Nanobody design against a DUF1934 domain-containing protein from Oscillospiraceae

Target sequence: MQKDVLISITGTVISEEGVPDVIELVTAGRYYRRDGKYYIRYLESEATGFAGVTTTVKVEGERSVTLTRSGPAASRLILEHGKRHLCQYNTGLGQMMVGISGCQIHSDLGELGGELEFHYMLDVNSNLVSRNEVRISVKEANGHAEPDVYSN

Starting nanobody, numbered sequentially rather than by an antibody scheme: QVQLVESGGGLVQAGGSLRLSCAASGSTSSIWEMGWYRQAPGKQRELVAVIVNRGDSDYADSVEGRSTISSDNAKNTVYLQLSSLKPEDTAVYYCNANTSGFLFLARGEEYWGQGTQVTVSS

Co-folded model of the target and the binder:
């Protein structure tokens, strides 16, 4: 059963040479459980530069998180604890492979929502580019007079 | 804020070589990729070469084998070496940079230089 939810996302990018950069966003979306996995789905807005793209975050316990974007900029990011996955990055002239190494996945997602945190390292040709920390909070939009806080 | 300054353009004879430079300054710590575009008279701007931070380079077919994009990561400067130049390479060459944002969570910012003219005489 899909539920209407408020989704809060905080991302932190820490490069080896730079000041940490932080993004925060809040959006309405859908939340459901299927085959023992949790799914967080939302429509991207101008705030992320992916306006018109649907993003789905699939959570499999504390073992893996898969981020999938549909539409004209389709992409797939697989974060698996203790494993490195290659992700294709389109440069406009061809594709490069970037490495995504899942470090920490903590999830207390349940029927009413909850918290998800995951960390990953981004590399190119096994050279570390950044450490990334993402926290996603899912809160059920329930039965009082506030049906949609953020609809874009 | 990132500022991009190109240099190294000019007039060369066909078969000659040039090295273009693009120096990035300002808040450069999150630059993820840099590249070169060119726009010939009466044509659309086209991507020529791109280099990803600590990564590989890609080239348009029209310059592959005749160009090398490289970077000095300590200086946030990218170079485009063009050789075996042809009159068809005549264009304004623009430097472009994109910051990472959060790569896959959000797009970063895009920046452009003012351009440098390359003219190849026959």
């Amino acid at each position: 059963m899909q539920k209407d939810v408020l989704i809060s996302i905080t991302g932190t990018v820490i490069s080896e040479e730079g000041v940490p950069d932080v993004i925060e966003l809040v959006t309405a979306g859908r939340y459901y459980r299927r085959d023992g996995k949790y799914y967080i789905r939302y429509l991207e807005s101008e705030a992320t530069g992916f306006a018109g793209v649907t993003t789905t975050v699939k959570v499999e316990g504390e073992r893996s998180v898969t981020l999938t974007r549909s539409g004209p900029a389709a992409s797939r990011l697989i974060l698996e604890h203790g494993k490195r996955h290659l992700c294709q990055y389109n440069t406009g002239l061809g594709q490069m492979m970037v490495g995504i190494s899942g470090c920490q996945i903590h999830s207390d997602l349940g029927e009413l929502g909850g918290e998800l945190e995951f960390h990953y390292m981004l590399d190119v040709n096994s050279n570390l580019v950044s450490r990334n920390e993402v926290r996603i909070s899912v809160k059920e939009a329930n039965g009082h007079a506030e049906p949609d806080v953020y609809s874009n | 804020q990132v500022q991009l300054v190109e240099s190294g353009g000019g007039l060369v004879q066909a078969g000659g070589s040039l090295r273009l430079s693009c120096a990035a300054s300002g808040s450069t710590s999150s630059i993820w990729e840099m590249g070169w575009y060119r726009q010939a008279p009466g044509k659309q701007r086209e991507l020529v070469a791109v280099i990803v931070n600590r990564g590989d380079s890609d080239y348009a077919d029209s310059v592959e084998g005749r160009s090398t994009i490289s970077s000095d990561n300590a200086k946030n400067t990218v170079y485009l070496q063009l050789s075996s130049l042809k009159p068809e390479d005549t264009a304004v060459y623009y430097c472009n940079a994109n910051t990472s944002g959060f790569l896959f969570l959000a797009r970063g910012e895009e920046y452009w230089g003012q351009g440098t003219q390359v003219t190849v005489s026959s």

All structures and binding outcomes here are computed predictions, not measurements.

1. The first round mutates the nanobody's CDR3, L to N at position 103 and L to T at position 105. Predicted binding is weaker. The leucines lie against target L122 and V134; N103 only grazes target Y120, and T105 has no stable partner. The pose moves, and binder W32 loses its hydrogen bond to target Y89. Smaller polar groups probably cover this nonpolar surface poorly. The starting design remains the template.

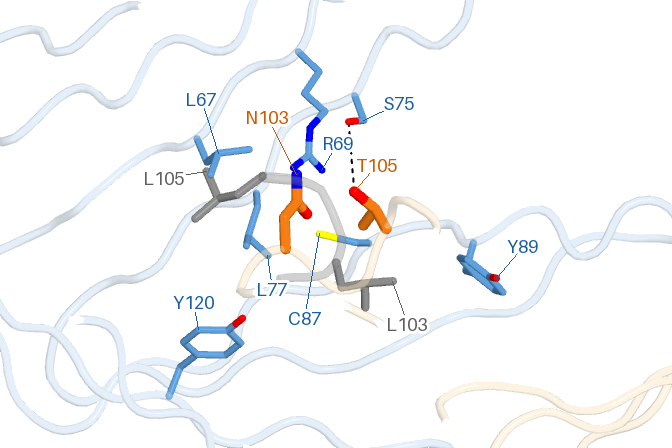
L to N at 103 and L to T at 105 near target R69 and Y120, with the old binder overlaid on the new pose, old side chains gray, new ones orange and target residues blue. Only one of the repeated predictions is pictured each time, with dashes for its possible hydrogen bonds; a bond that most other predictions lack is treated as absent in the text.

2. With E to A at position 33 in CDR1 and F to P at position 104 in CDR3, predicted binding weakens. In the template, E33 hydrogen-bonds to target Y89, while F104 nestles among target L77, C87, V98 and I100. Both mutations remove the groups that make these contacts, but the mutant cannot be placed reliably, so their separate effects are unknown.

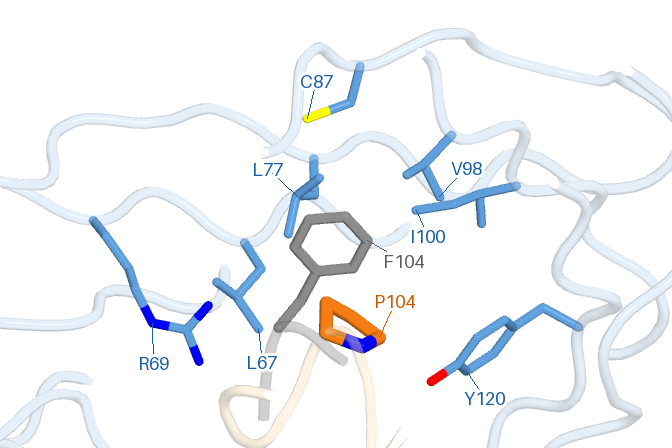
F to P at 104, with target L77, C87, V98 and I100.

3. Next come V to M at position 52 in CDR2 and F to I at position 104, and predicted binding is weaker. V52 normally touches target M96. Both replacements are hydrophobic, yet no trustworthy pose emerges, suggesting that shape matters as well as hydrophobicity at one or both sites.

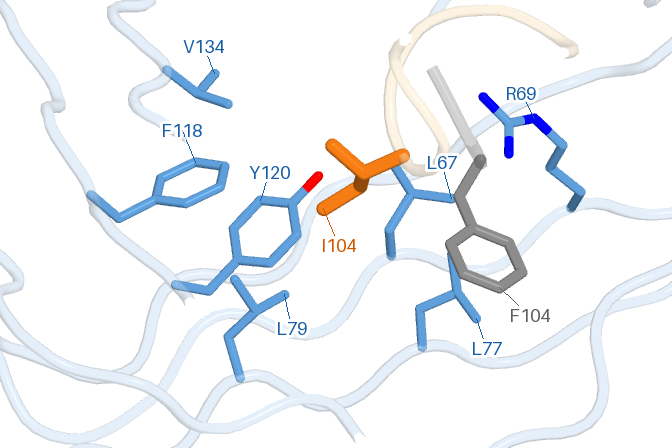
F to I at 104, with target L67, L77 and Y120.

4. G to I at position 55 in CDR2, with L to P at position 105, makes predicted binding stronger. Glycine hardly reaches the target, whereas I55 rests against target N127. P105 trades the leucine's contacts with target R69 and V134 for S75, C87 and Y89, and binder L103 gains target L67. Added contact and a stiffer CDR3 may both help. This design becomes the template.

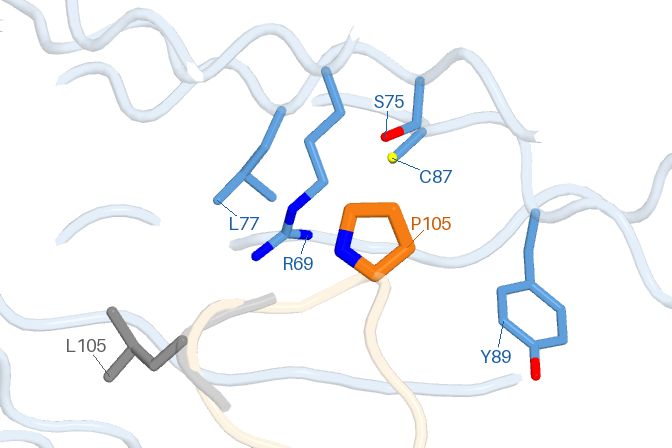
L to P at 105 near target S75, C87 and Y89, with the old binder overlaid on the new pose.

5. Predicted binding is weaker after W to R at position 32 in CDR1 and I to L at position 55. L55 still meets target N127. W32, however, hydrogen-bonds to target Y89 and fills the space beside V98, L122, V124 and V129, while R32 only skims the surface. Losing the broad ring is the likelier cause.

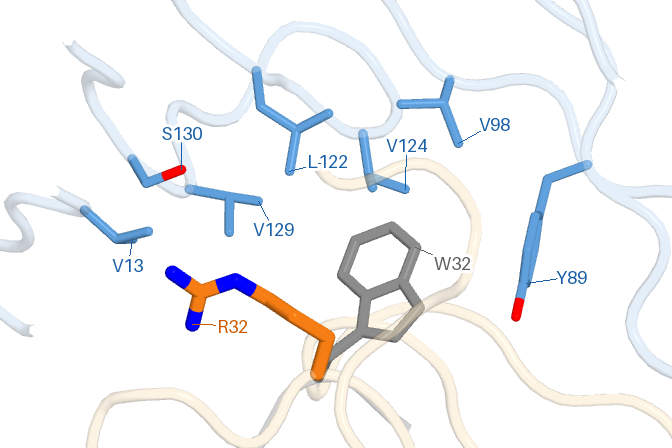
W to R at 32, with target Y89, V98, L122 and V129.

6. This round combines L to R at position 103 with F to P at position 104. Predicted binding is much weaker. In the template, L103 contacts target L67, F118 and V134, and F104 contacts target C87, Y89, V98, I100 and L122. Two hydrophobic anchors go at once, and the mutant's pose is too uncertain to assign blame.

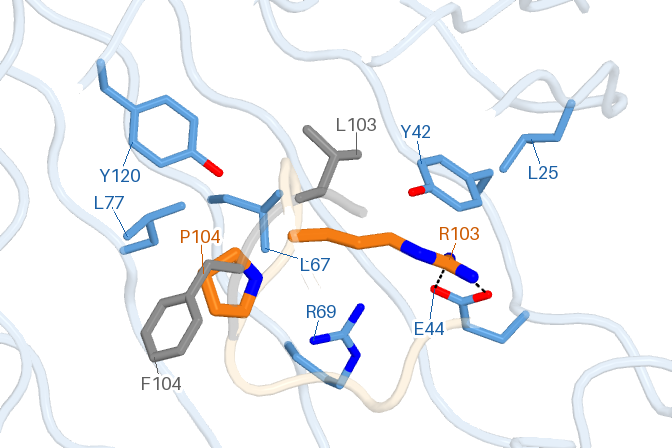
L to R at 103 and F to P at 104, with target E44, L67 and R69.

7. G to D at position 101 in CDR3 and L to T at position 103 leave predicted binding far weaker. G101 only brushes target V13. Aspartate adds a charge beside that nonpolar residue, and threonine shortens the side chain that reaches target L67 and V134. Either could be costly, but there is no dependable pose to check.

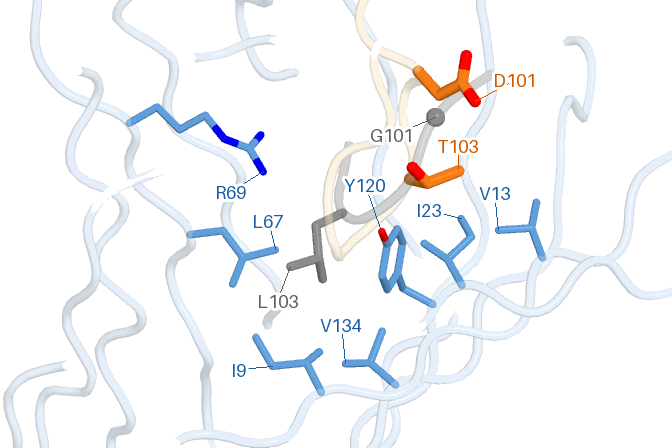
G to D at 101 and L to T at 103, with target V13, L67 and V134.

8. The CDR3 mutations L to V at position 103 and R to F at position 107 give weaker predicted binding. V103 keeps the backbone hydrogen bond to target R69 but moves to L77. F107 touches target I23, giving up the arginine's hydrogen bonds to Y89 and N90. In the shifted pose, binder F104 leaves target C87, Y89 and V98, which may explain the decline.

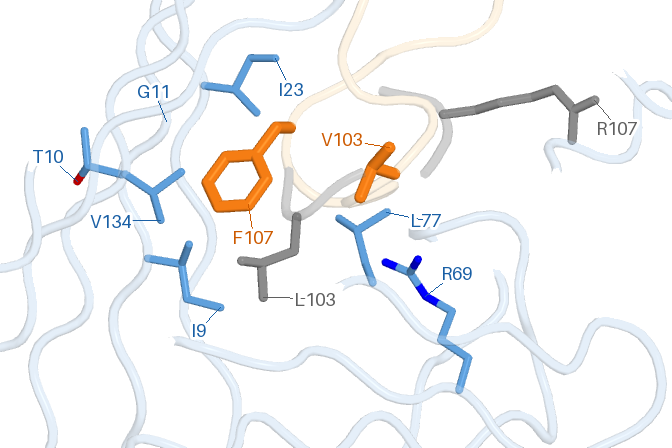
L to V at 103 and R to F at 107 near target I23, R69 and L77, with the old binder overlaid on the new pose.

9. With I to R at position 55 and R to P at position 107, predicted binding is about the same. R55 keeps the contact with target N127. P107 exchanges hydrogen bonds to target Y89 and N90 for contact with G49 and F50. Both positions appear tolerant here, although opposing effects could cancel. The template stays.

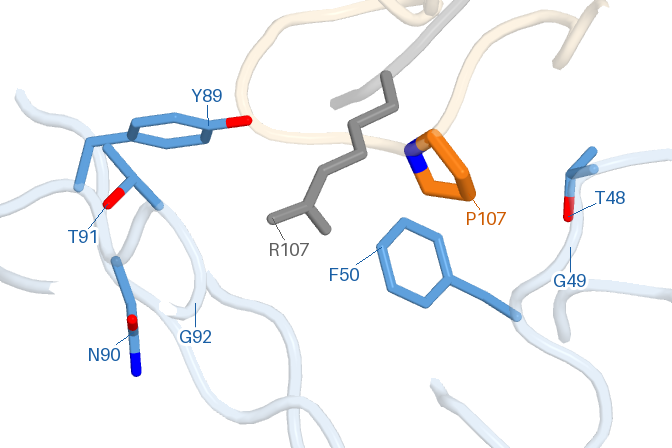
R to P at 107, with target G49, F50, Y89 and N90.

10. D to A at position 58 in CDR2 and F to D at position 104 weaken predicted binding. A58 still touches target L93 but cannot hydrogen-bond to T91. The pose shifts, and D104 forms a salt bridge with target R69 and a hydrogen bond to S75. These apparently fail to repay the lost aromatic packing and T91 bond.

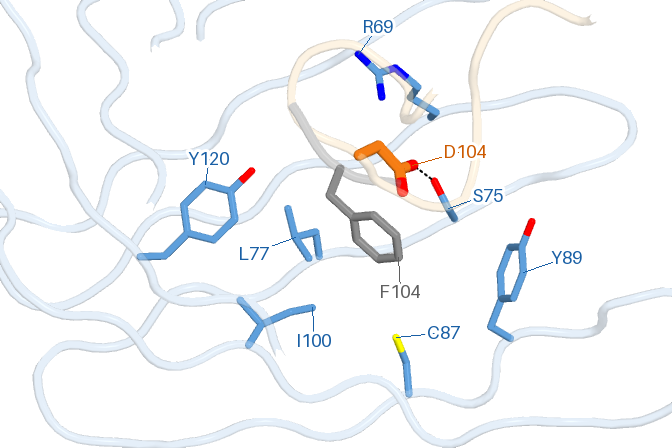
F to D at 104, with target R69, S75, C87 and Y89.

11. G to P at position 101 joins L to R at position 103, and predicted binding is much stronger. CDR3 settles differently. P101 lies against target Y89, while R103 leaves the leucine's hydrophobic site for a salt bridge with target D21 and contact with I23. Binder F102 moves to target L77, C87 and Y89, and F104 now occupies the site around L67 and V134. Arginine at 103 also appears in round 6, so its value probably depends on its neighbors, including a phenylalanine to fill the vacated site. Both mutations enter the template.

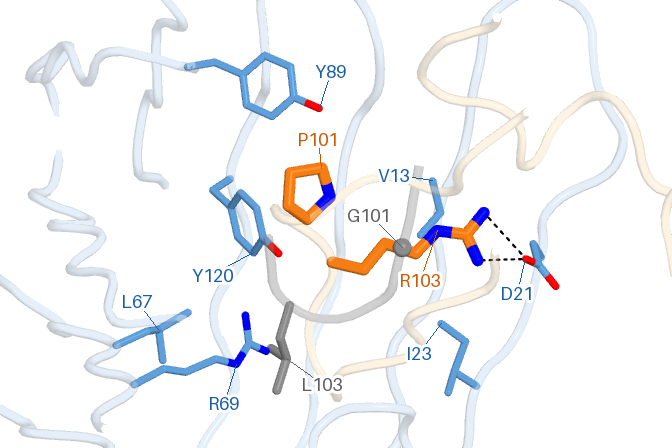
G to P at 101 and L to R at 103, with target D21, I23, R69 and Y89.

12. Predicted binding is essentially unchanged by S to N at position 100 in CDR3 and F to Y at position 104. Either residue at 100 is marginal to the interface. Y104 retains target T55 and L67 and adds R69, but loses I9, Y42, V57 and V134. The site seems able to accommodate another aromatic ring, without evident benefit. Neither mutation is kept.

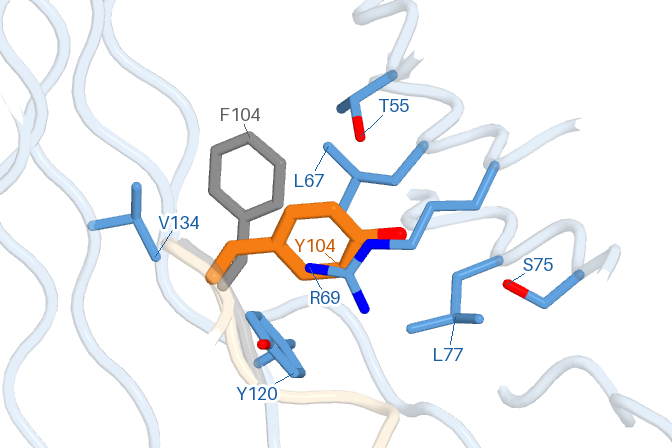
F to Y at 104, with target T55, L67, R69 and V134.

13. Pairing F to Y at position 104 with R to K at position 107 makes predicted binding far weaker. Y104 keeps most of the phenylalanine's neighbors and hydrogen-bonds to target Y42. K107 scarcely reaches target I23, where arginine rests, and binder E33, L47 and V50 lose packing around target Y89 to G92. Round 12 points suspicion toward lysine or the combination, but local contacts hardly explain so large a drop.

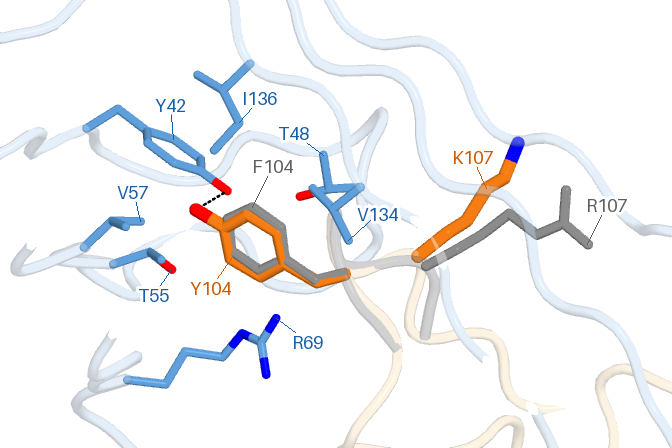
F to Y at 104 and R to K at 107, with target Y42, T48, V57 and V134.

14. In CDR2, S to N at position 57 and Y to D at position 59 yield much weaker predicted binding. The original residues only graze target M96 and L93, and their replacements make no lasting contact. The damage may be indirect: binder D56 loses target M96, and D58 loses T91 and L93.

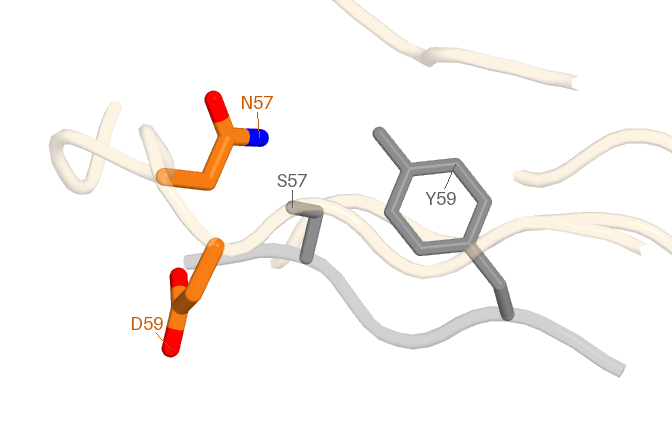
S to N at 57 and Y to D at 59, with the old binder overlaid on the new pose and no target residue near enough to draw.

15. S to T at position 57 and G to L at position 108 in CDR3 strengthen predicted binding. T57, like serine, sits at the fringe of target M96. L108 preserves the backbone hydrogen bond with target T48 and adds a side chain against G49 and F50. That packing is the likelier benefit, even as binder P101 and R103 lose backbone hydrogen bonds to target R69. This is the new template.

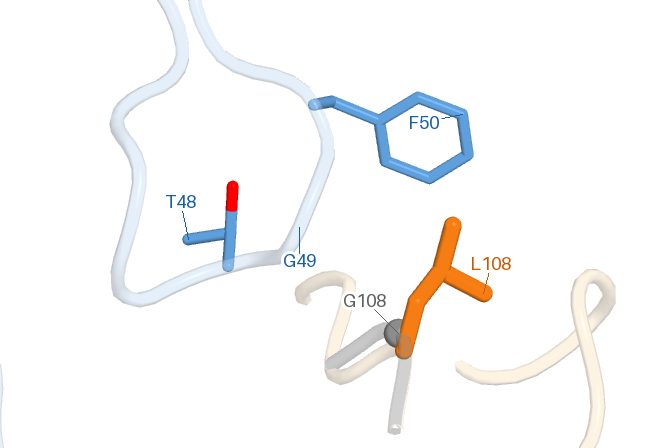
G to L at 108, with target T48, G49 and F50.

16. D to A at position 56 in CDR2, with F to Y at position 104, leaves predicted binding about level. A56 keeps target M96 but loses V124 and the hydrogen bond to N125. Y104 sits as in round 12. New hydrogen bonds, from binder D58 to target G94 and binder P101 to target R69, may compensate. The template is retained.

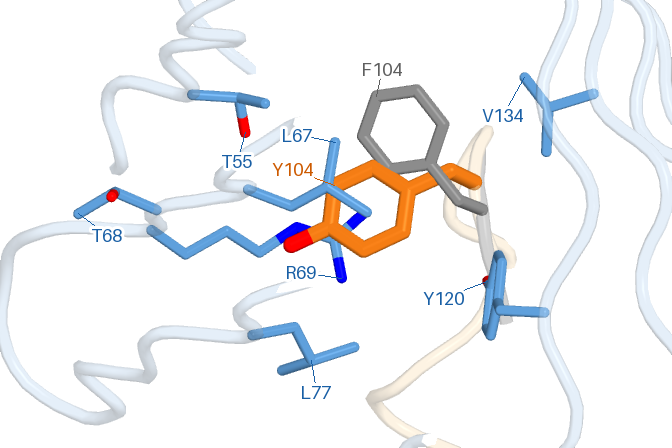
F to Y at 104, with target T55, L67, R69 and Y120.

17. With V to L at position 50 and N to M at position 53, both in CDR2, predicted binding is weaker. L50 adds target L93 to its T91 contact, and M53 adds target V124 to V129. Meanwhile, binder W32, E33 and V52 lose packing against target V129, Y89 and V124, respectively. The larger side chains may crowd their neighbors, and neither is kept.

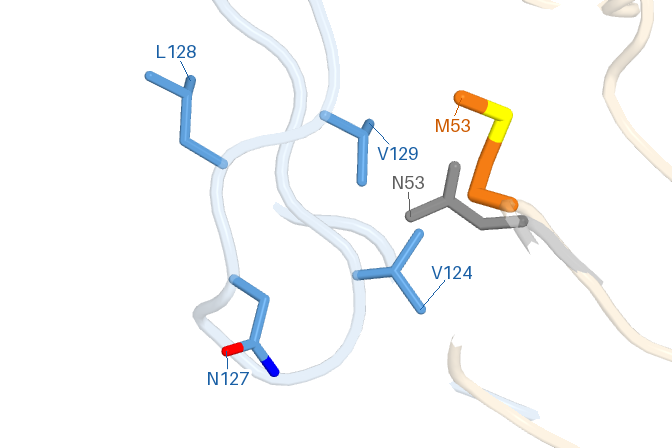
N to M at 53, with target V124, N127 and V129.

The best design comes from round 15, with a confidently modelled interface and far stronger predicted binding than the start. It carries I55, T57, P101, R103, P105 and L108.

Final sequence: QVQLVESGGGLVQAGGSLRLSCAASGSTSSIWEMGWYRQAPGKQRELVAVIVNRIDTDYADSVEGRSTISSDNAKNTVYLQLSSLKPEDTAVYYCNANTSPFRFPARLEEYWGQGTQVTVSS

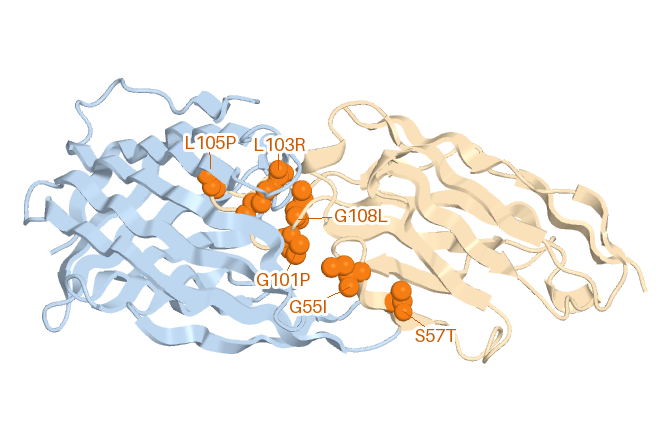
The final complex, with the target pale blue, the binder pale orange and side chains that differ from the start as orange spheres.

For this target, the predictions favor aromatic anchors: binder W32 against target Y89, V98 and V124, F102 against target L77, C87 and L122, and F104 in the site lined by target I9, Y42, V57, L67 and V134. Around these they favor prolines at 101 and 105, arginine at 103 reaching target D21 in the company of P101 and F104, and leucine at 108 against target F50. Binder E33 and D58 supply hydrogen bonds to target Y89 and T91, while positions 55 and 56 appear more forgiving. Because mutations come in pairs, these individual preferences are inferences.

The predictions disfavor designs that remove the ring at 32 or 104, enlarge the CDR2 residues at 50, 52 or 53, or put small polar residues at 103. They also disfavor N57 with D59, and K107 with Y104. A new contact appears most useful when the large hydrophobic sites stay filled.